Engineer: The target is large ribosomal subunit protein uL23m from a Nitrospinota bacterium, possibly just one domain of it. The site spans a helix, neighbouring strands and nearby loops.

Target sequence: MLSEGNWVTFRVHPDANKIEVREAIQKIFSVSVLQVNTQIVRGKRRRFGKTMGQSKAWKKAMVRLKEGDKN

Starting antibody Fv: VH: QVQLVQSGAEVKKPGASVKVSCKAFGYNFIDGVIHWVRQAPGQGLEWVGWIYIDIGLANYAQKFQGRVTMTRDTSISTAYMELSRLRSDDTAVYYCAREEIDEKTRGAVDYWGQGTMVTVSS VL: DIQMTQSPSSVSASVGDRVTIACRASQSINKSLNWYQQRPGKAPQLLIYAASNLFSGVPSRFSGSGSGTDFTLTINSLQPEDFATYYCQQGYPMKWTFGGGTKLEIK

Modelled complex:
């Protein structure tokens, strides 16, 4: 099991990799990122008449921040 | 000259979704953050969320978590906000606004779109 | 979440007056506080960033001060075009919060 920590979840473009996510978060929030996990989330399927549609896939980024970054 | 141009007004029924666009001009769109802020008639400003354009990294106000999606298409310098399961209290003007995180104005938005009126009525 | 409380909710003043608007954060935000002006029917515009810095093109009669939890916007020598609603906003951390606004009415 992963240790408890300050985990925050974000939506990112599917093309983003863990390194890009880490760099962006550290830049945007001026925080230290300890770990990044990513997961592709498939879009929901929908039926409209005779056609099937699916919303676009997205990437979930789970980011562990160094303690002390309140707010 | 920096400019944000939003899509036109929308009228929707409860339960529907709306997708508002925000096309950016006059700056490096990739390096910026787009915030979405709404204002119900006669009310104050309410932050909806932001998207960091480069990697499509988005963060939303808790109130909208699960109903809002922010995306972008970098090939046409356009950001989008989609709000689903609309209800009458979602009636508001929706603004996009730019933050430049490498500038002294970091933490603020310096340029705003003209606003998009979204009306949700039965 | 950081709550931002503005006071007063409205104020009436005459041209030439000095007006002060307050904004209080529910916890310390250091100097991460911005001010916006919204004229009727228009999008908001940035006035002050990082508590006290005038944004480009903003008249020098506007000033901001404060740090921590208590902030003020001051308008010296009020002009007719200053009839507007003013909002404070806390900047970083990850989620932003606006104050409830202060409507300035000119007598």
């Amino acid at each position: 099991m992963l240790s408890e920590g300050n985990w925050v979840t974000f939506r990112v473009h599917p093309d983003a990799n863990k390194i890009e996510v880490r760099e962006a978060i550290q830049k945007i929030f001026s925080v230290s990122v300890l770990q990044v996990n990513t997961q592709i989330v498939r879009g929901k399927r929908r039926r409209f008449g005779k056609t099937m549609g699916q919303s676009k896939a997205w990437k979930k980024a789970m980011v562990r921040l160094k303690e002390g970054d309140k707010n | 000259q920096v400019q944000l141009v939003q899509s036109g007004a929308e009228v929707k029924k409860p339960g529907a979704s709306v997708k508002v666009s925000c096309k950016a001009f006059g700056y490096n769109f990739i390096d910026g953050v787009i915030h979405w802020v709404r204002q119900a008639p006669g009310q104050g400003l309410e932050w909806v969320g932001w998207i960091y354009i480069d990697i499509g990294l988005a963060n939303y106000a808790q109130k909208f978590q699960g109903r809002v999606t922010m995306t972008r298409d970098t090939s046409i310098s356009t950001a989008y906000m989609e709000l689903s399961r609309l209800r009458s209290d979602d009636t508001a003007v929706y603004y996009c606004a730019r933050e430049e995180i490498d500038e002294k104005t970091r933490g603020a938005v310096d340029y705003w779109g003209q606003g998009t009126m979204v009306t949700v009525s039965s | 979440d950081i709550q931002m409380t503005q006071s007063p909710s409205s104020v009436s003043a005459s041209v030439g007056d000095r007006v002060t608007i307050a904004c209080r954060a529910s916890q310390s935000i250091n100097k991460s506080l911005n001010w916006y002006q919204q004229r009727p029917g228009k999008a908001p515009q940035l006035l002050i960033y990082a508590a006290s810095n005038l944004f480009s093109g903003v008249p020098s009669r506007f000033s901001g001060s404060g740090s921590g939890t208590d902030f003020t916007l001051t308008i010296n020598s009020l002009q007719p075009e200053d009839f507007a609603t003013y909002y404070c906003q806390q900047g970083y951390p990850m989620k932003w919060t606006f104050g409830g606004g202060t409507k300035l009415e000119i007598k």

Analyst: All the structures and binding effects here are computed from modelled interfaces, not measured. H: and L: mark the antibody's heavy and light chains, and unprefixed residues belong to the target. Numbering runs sequentially along each chain.

Engineer: What does H:Leu57Phe do in CDR-H2?

Analyst: The leucine nestles against Phe10, Val12 and Ile25, where strand meets helix. The swap is predicted to weaken binding greatly. No reliable pose emerges, perhaps because the ring is too bulky for that recess.

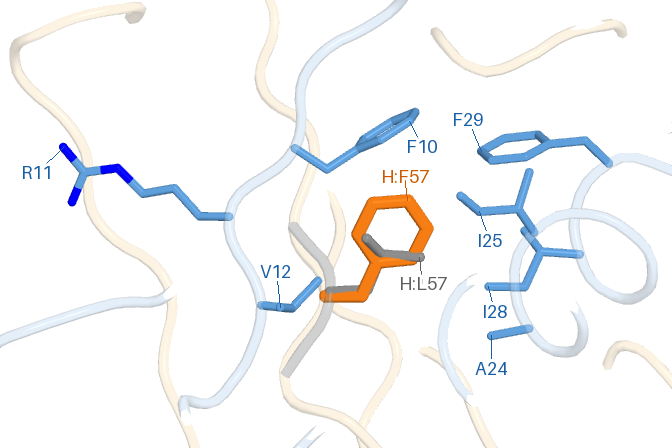
H:Leu57Phe is shown with the old side chain gray, the new one orange, and target residues including Phe10, Val12 and Ile25 blue. Here and below, any dashes link polar atoms that lie close in one sampled model; the discussion ignores those that don't recur across predictions.

Engineer: And H:Arg106Trp, in CDR-H3?

Analyst: The arginine hydrogen-bonds to the backbone of Lys27 and Ile28 and leans on Ile28. This mutant is a much poorer predicted binder. Its placement is uncertain, but tryptophan probably cannot mimic arginine's flexible reach toward the end of the helix.

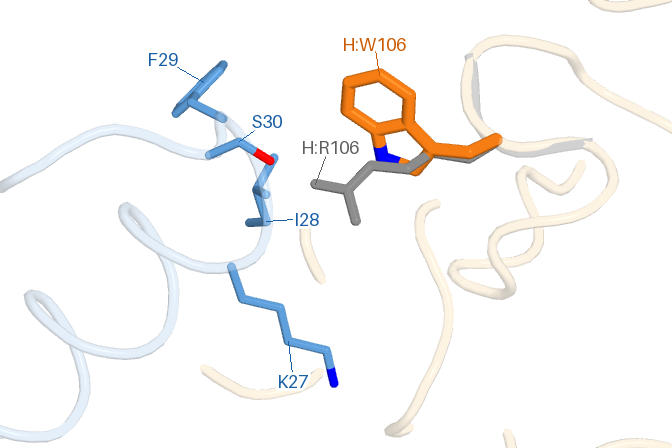
H:Arg106Trp is laid onto the earlier design's pose beside target Lys27, Ile28, Phe29 and Ser30.

Engineer: What about H:Arg106Phe?

Analyst: It replaces the same backbone-bonding arginine, and the mutant is far less likely to bind, by the model. There is no trustworthy pose. Both aromatic swaps suggest that bulk cannot substitute for arginine's polar tip.

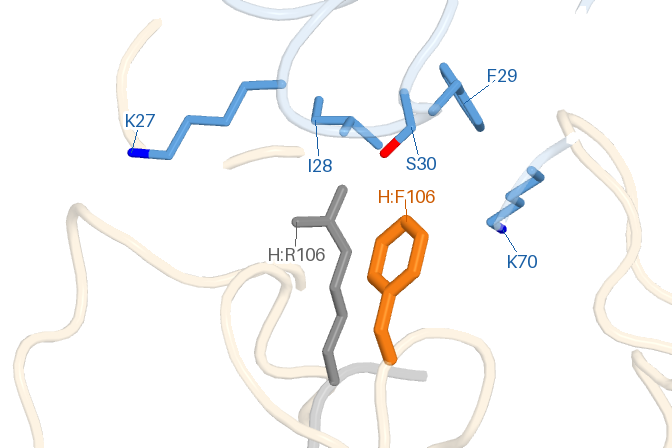
H:Arg106Phe appears with target Lys27, Ile28, Phe29, Ser30 and Lys70.

Engineer: How does H:Trp50Val/L:Gln27Tyr fare?

Analyst: The CDR-H2 tryptophan covers Ile28 and Phe29, while the CDR-L1 glutamine has no stable contact. The pair is expected to be a much weaker binder, and it cannot be placed with confidence. Losing the broad ring is a plausible cause, though neither swap is isolated.

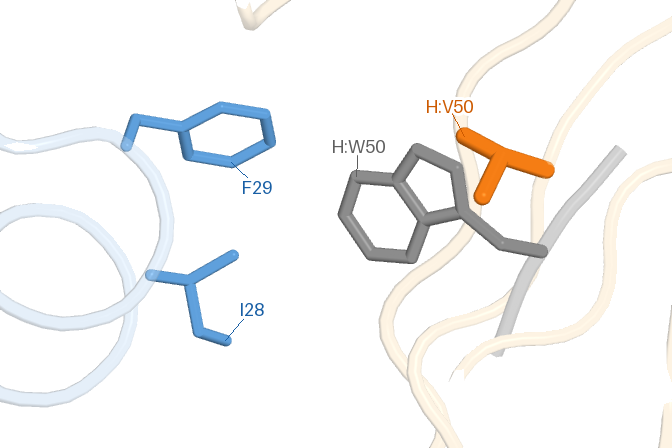
H:Trp50Val is shown with target Ile28 and Phe29.

Engineer: What happens with H:Asp102Trp?

Analyst: This CDR-H3 aspartate forms a salt bridge with Lys27. The swap is predicted to weaken binding. Tryptophan rests against Lys27, and L:Tyr92 now reaches Lys70, but those contacts apparently do not repay the lost charge pair.

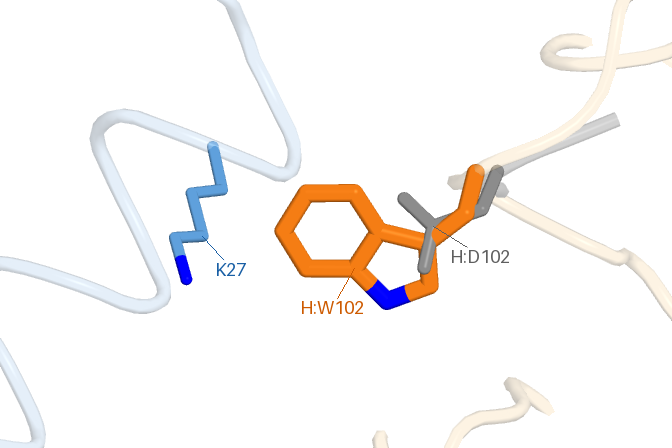
H:Asp102Trp appears beside target Lys27.

Engineer: And H:Leu57Ile?

Analyst: This replaces the leucine against Phe10, Val12 and Ile25 with its isomer, giving a poorer predicted binder. Isoleucine keeps those partners, but H:Ile55 loses its backbone hydrogen bond with His13, and H:Arg72 also leaves His13. Branching nearer the backbone may shift the loop.

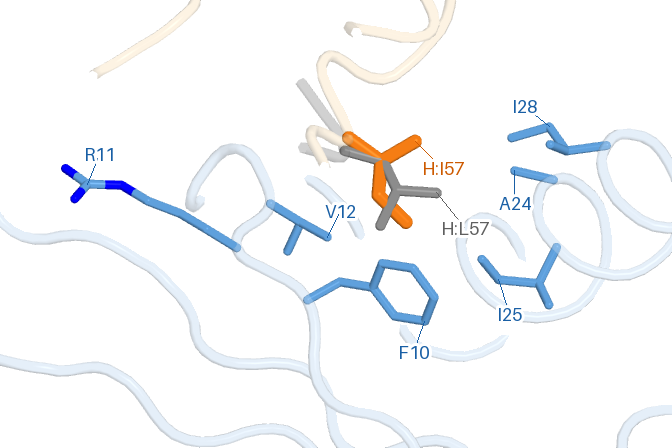
H:Leu57Ile is drawn among target residues including Phe10, Val12 and Ile25.

Engineer: What does L:Met94Pro do in CDR-L3?

Analyst: Methionine lies on a hydrophobic patch of Val8, Phe10, Phe29 and Leu65. Predicted binding is about unchanged, and the swap is not kept. Proline retains all but Leu65, while H:Asn59 gains a hydrogen bond to the Thr9 backbone and L:Tyr92 meets Lys70. The gains may offset the loss.

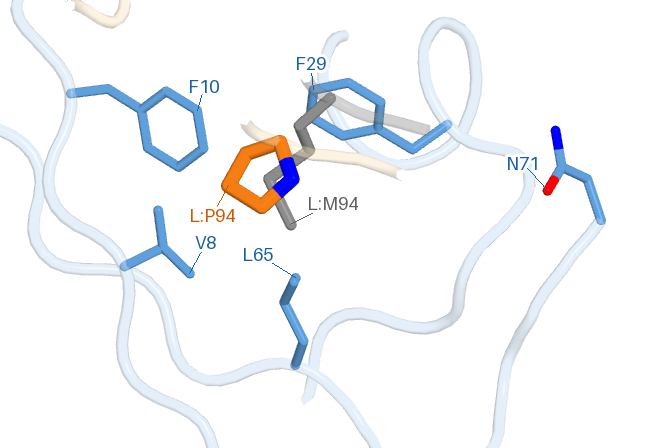
L:Met94Pro appears with target Val8, Phe10, Phe29, Leu65 and Asn71.

Engineer: How about H:Gly56Pro, in CDR-H2?

Analyst: Glycine only grazes Arg11, Val12 and His13. The mutant is less likely to bind, by the model, and has no dependable pose. Proline may distort a stretch whose flanking residues bond to the target's backbone.

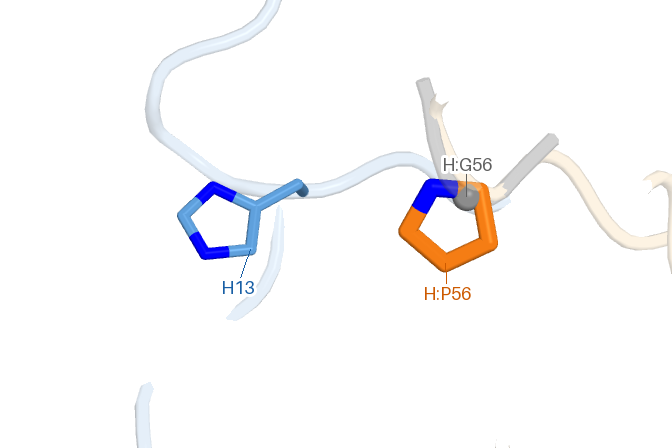
H:Gly56Pro is shown near target His13.

Engineer: And H:Gly56Ala/H:Ala58Ser?

Analyst: That changes the same lightly engaged glycine, plus the alanine whose backbone pairs with that of Arg11. Together they are predicted to strengthen binding greatly, making this the best design so far. H:Ala56 contacts His13, and H:Ser58 keeps the backbone bond. H:Ile55 adds Val12, and H:Asn59 bonds to the Thr9 backbone. Meanwhile H:Thr69 leaves Arg11, H:Arg72 leaves His13, and H:Arg106 loses its bond to Ile28. The loop may sit better along the strand, but neither swap can take the credit alone.

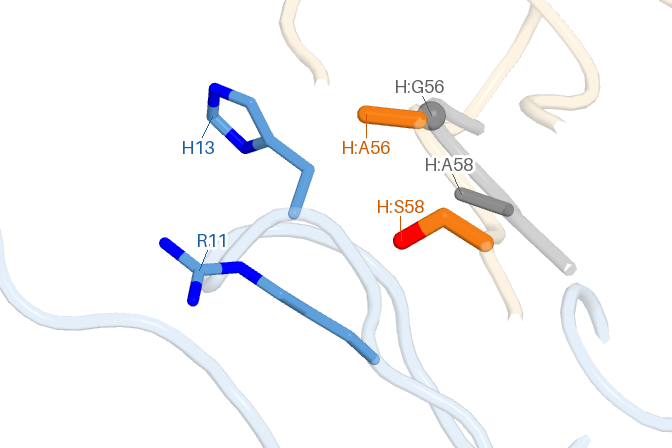
H:Gly56Ala/H:Ala58Ser appears with target Arg11 and His13.

Engineer: With that pair carried forward, what does H:Leu57Gln do?

Analyst: Leucine still sits against Phe10, Val12 and Ile25. The mutant is expected to be a much weaker binder. No convincing pose results, and a polar amide probably suits this oily recess poorly.

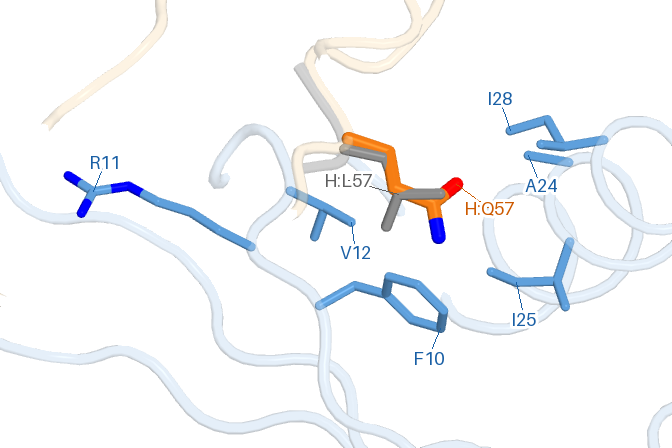
H:Leu57Gln is shown with target residues including Phe10, Val12 and Ile25.

Engineer: What about H:Tyr52Gln?

Analyst: This CDR-H2 tyrosine lies across Ala24 and Ile28 on the helix. The swap is predicted to weaken binding sharply. Glutamine keeps only Ile28. Although H:Arg106 regains its Ile28 bond, H:Ile55 loses Val12 and H:Asn59 loses Thr9. The ring may both cover the helix and brace the loop.

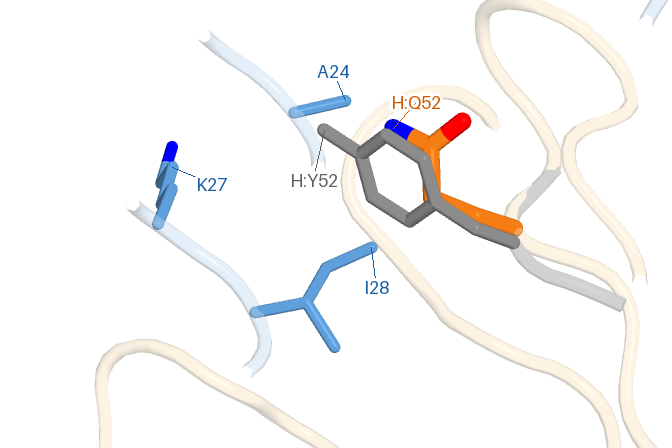
H:Tyr52Gln appears beside target Ala24, Lys27 and Ile28.

Engineer: How does L:Met94Phe fare?

Analyst: Methionine touches Val8, Phe10, Phe29 and Leu65. The mutant is a better predicted binder and becomes the best design so far. Phenylalanine has the same partners, so the gain may come from a stiffer side chain fitting them more snugly.

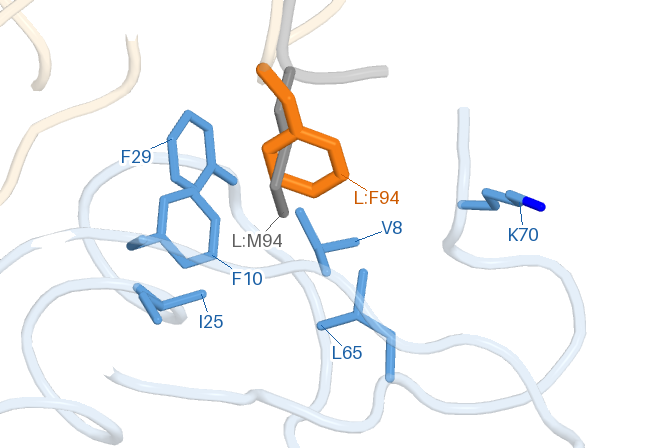
L:Met94Phe is drawn with target residues including Val8, Phe10, Phe29 and Leu65.

Engineer: And H:Leu57Phe on this background?

Analyst: The leucine's partners remain Phe10, Val12 and Ile25. This mutant is far less likely to bind, by the model. Again its placement is unresolved, suggesting that the retained swaps make no room for a ring.

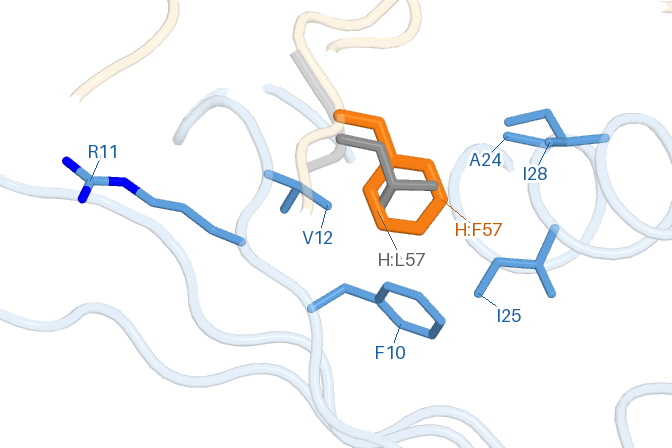
H:Leu57Phe appears among target residues including Phe10, Val12 and Ile25.

Engineer: What does L:Ser32Tyr do in CDR-L1?

Analyst: Serine has no lasting contact with the target. The swap is predicted to strengthen binding and joins the best design so far. Tyrosine makes no consistent contact either, while H:Arg106 trades a hydrogen bond to Ser30 for contact with Phe29. The contacts do not clearly explain the gain.

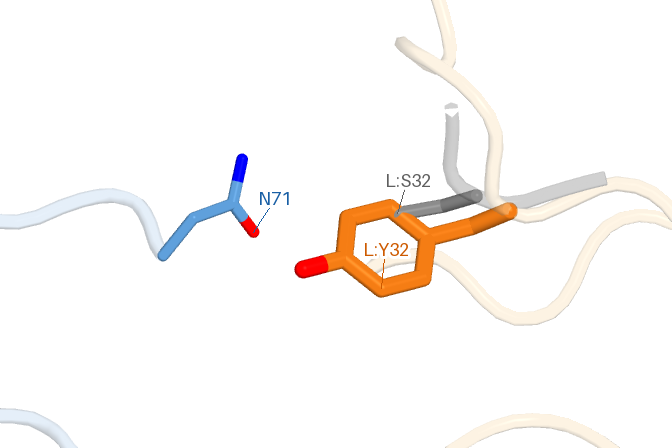
L:Ser32Tyr is shown with target Asn71.

Engineer: What about H:Asp31Pro/H:Tyr52Gly?

Analyst: The CDR-H1 aspartate now forms a salt bridge with Lys27, and the tyrosine covers Ala24 and Ile28. The mutant is expected to be a weaker binder. Proline merely brushes Lys27, and glycine hardly reaches Ile28, though H:Val33 gains Ile28 and L:Pro93 gains Phe29. The missing charge, the missing ring or both could be responsible.

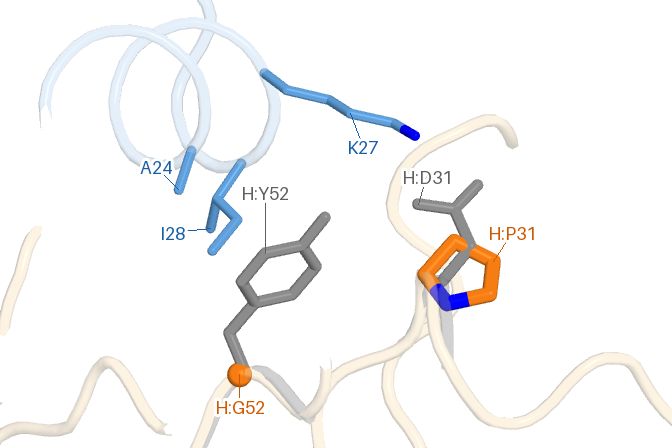
H:Asp31Pro/H:Tyr52Gly appears with target Ala24, Lys27 and Ile28.

Engineer: And H:Ile30Thr/L:Tyr32Leu?

Analyst: Neither old residue, in CDR-H1 or CDR-L1, touches the target consistently. The mutant is a poorer predicted binder. Leucine reaches Asn71, H:Arg106 returns from Phe29 to Ser30, and H:Asp31 loses its Lys27 salt bridge. Those indirect changes may matter, but the two swaps' effects cannot be separated.

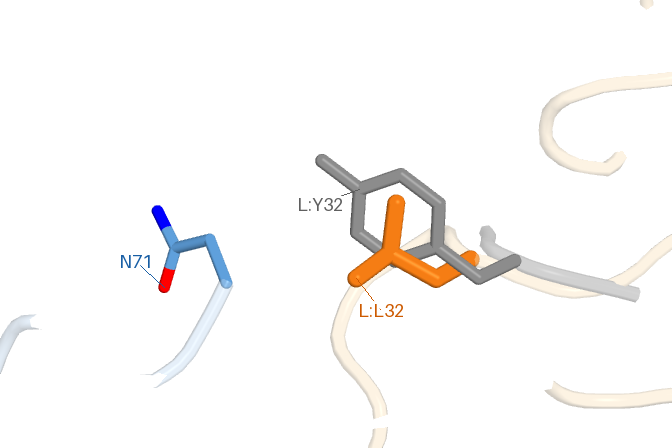
L:Tyr32Leu is shown beside target Asn71.

Engineer: How does L:Phe94Ile fare?

Analyst: Phenylalanine covers Val8, Phe10, Phe29 and Leu65. Predicted binding is about the same, so phenylalanine stays. Isoleucine drops only Leu65, which suggests that this contact is dispensable.

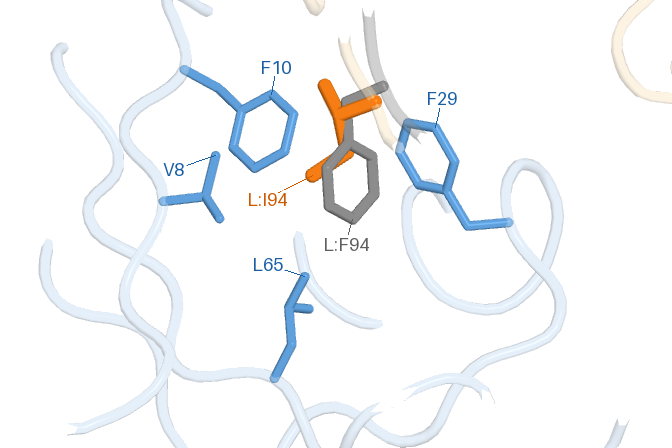
L:Phe94Ile appears with target Val8, Phe10, Phe29 and Leu65.

Engineer: Which design is best overall?

Analyst: The one carrying H:Gly56Ala/H:Ala58Ser/L:Ser32Tyr/L:Met94Phe. It is a far better predicted binder than the start, with a confidently modelled interface.

Its sequence: VH: QVQLVQSGAEVKKPGASVKVSCKAFGYNFIDGVIHWVRQAPGQGLEWVGWIYIDIALSNYAQKFQGRVTMTRDTSISTAYMELSRLRSDDTAVYYCAREEIDEKTRGAVDYWGQGTMVTVSS VL: DIQMTQSPSSVSASVGDRVTIACRASQSINKYLNWYQQRPGKAPQLLIYAASNLFSGVPSRFSGSGSGTDFTLTINSLQPEDFATYYCQQGYPFKWTFGGGTKLEIK

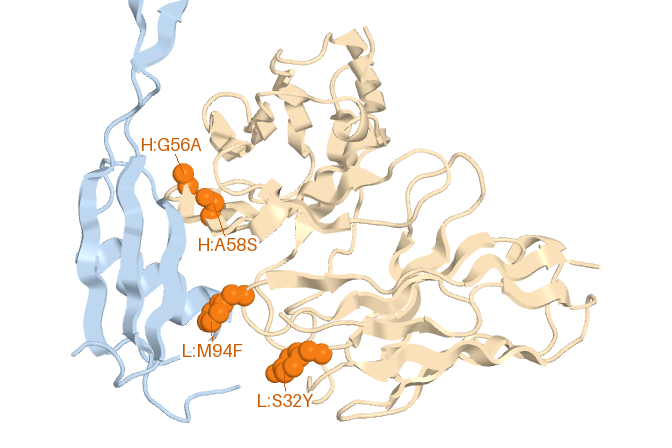
The final complex shows the target pale blue and the binder pale orange, with side chains that differ from the start as orange spheres.

Engineer: So what does this target want from a binder?

Analyst: The predictions favor a CDR-H2 that pairs with the target's backbone, through H:Ile55 at His13 and H:Ser58 at Arg11, with H:Ala56 and H:Ser58 adopted together. H:Ile55 also spreads its hydrophobic side chain over the helix. Beside it, H:Leu57 suits the recess at Phe10, Val12 and Ile25 better than an aromatic, polar or beta-branched replacement.

They also favor aromatic cover, from H:Tyr52 on the helix and probably H:Trp50 near Phe29. The patch at Val8, Phe10 and Phe29 accepts several nonpolar shapes, with L:Phe94 ahead of methionine and isoleucine comparable to phenylalanine. L:Tyr32 is preferred for unclear reasons.

Around Lys27 and the helix end, the predictions favor keeping the charged H:Asp102, H:Arg106 and possibly H:Asp31. They argue against replacing H:Asp102 or H:Arg106 with aromatics, shrinking the CDR-H2 rings, or putting proline at H:56.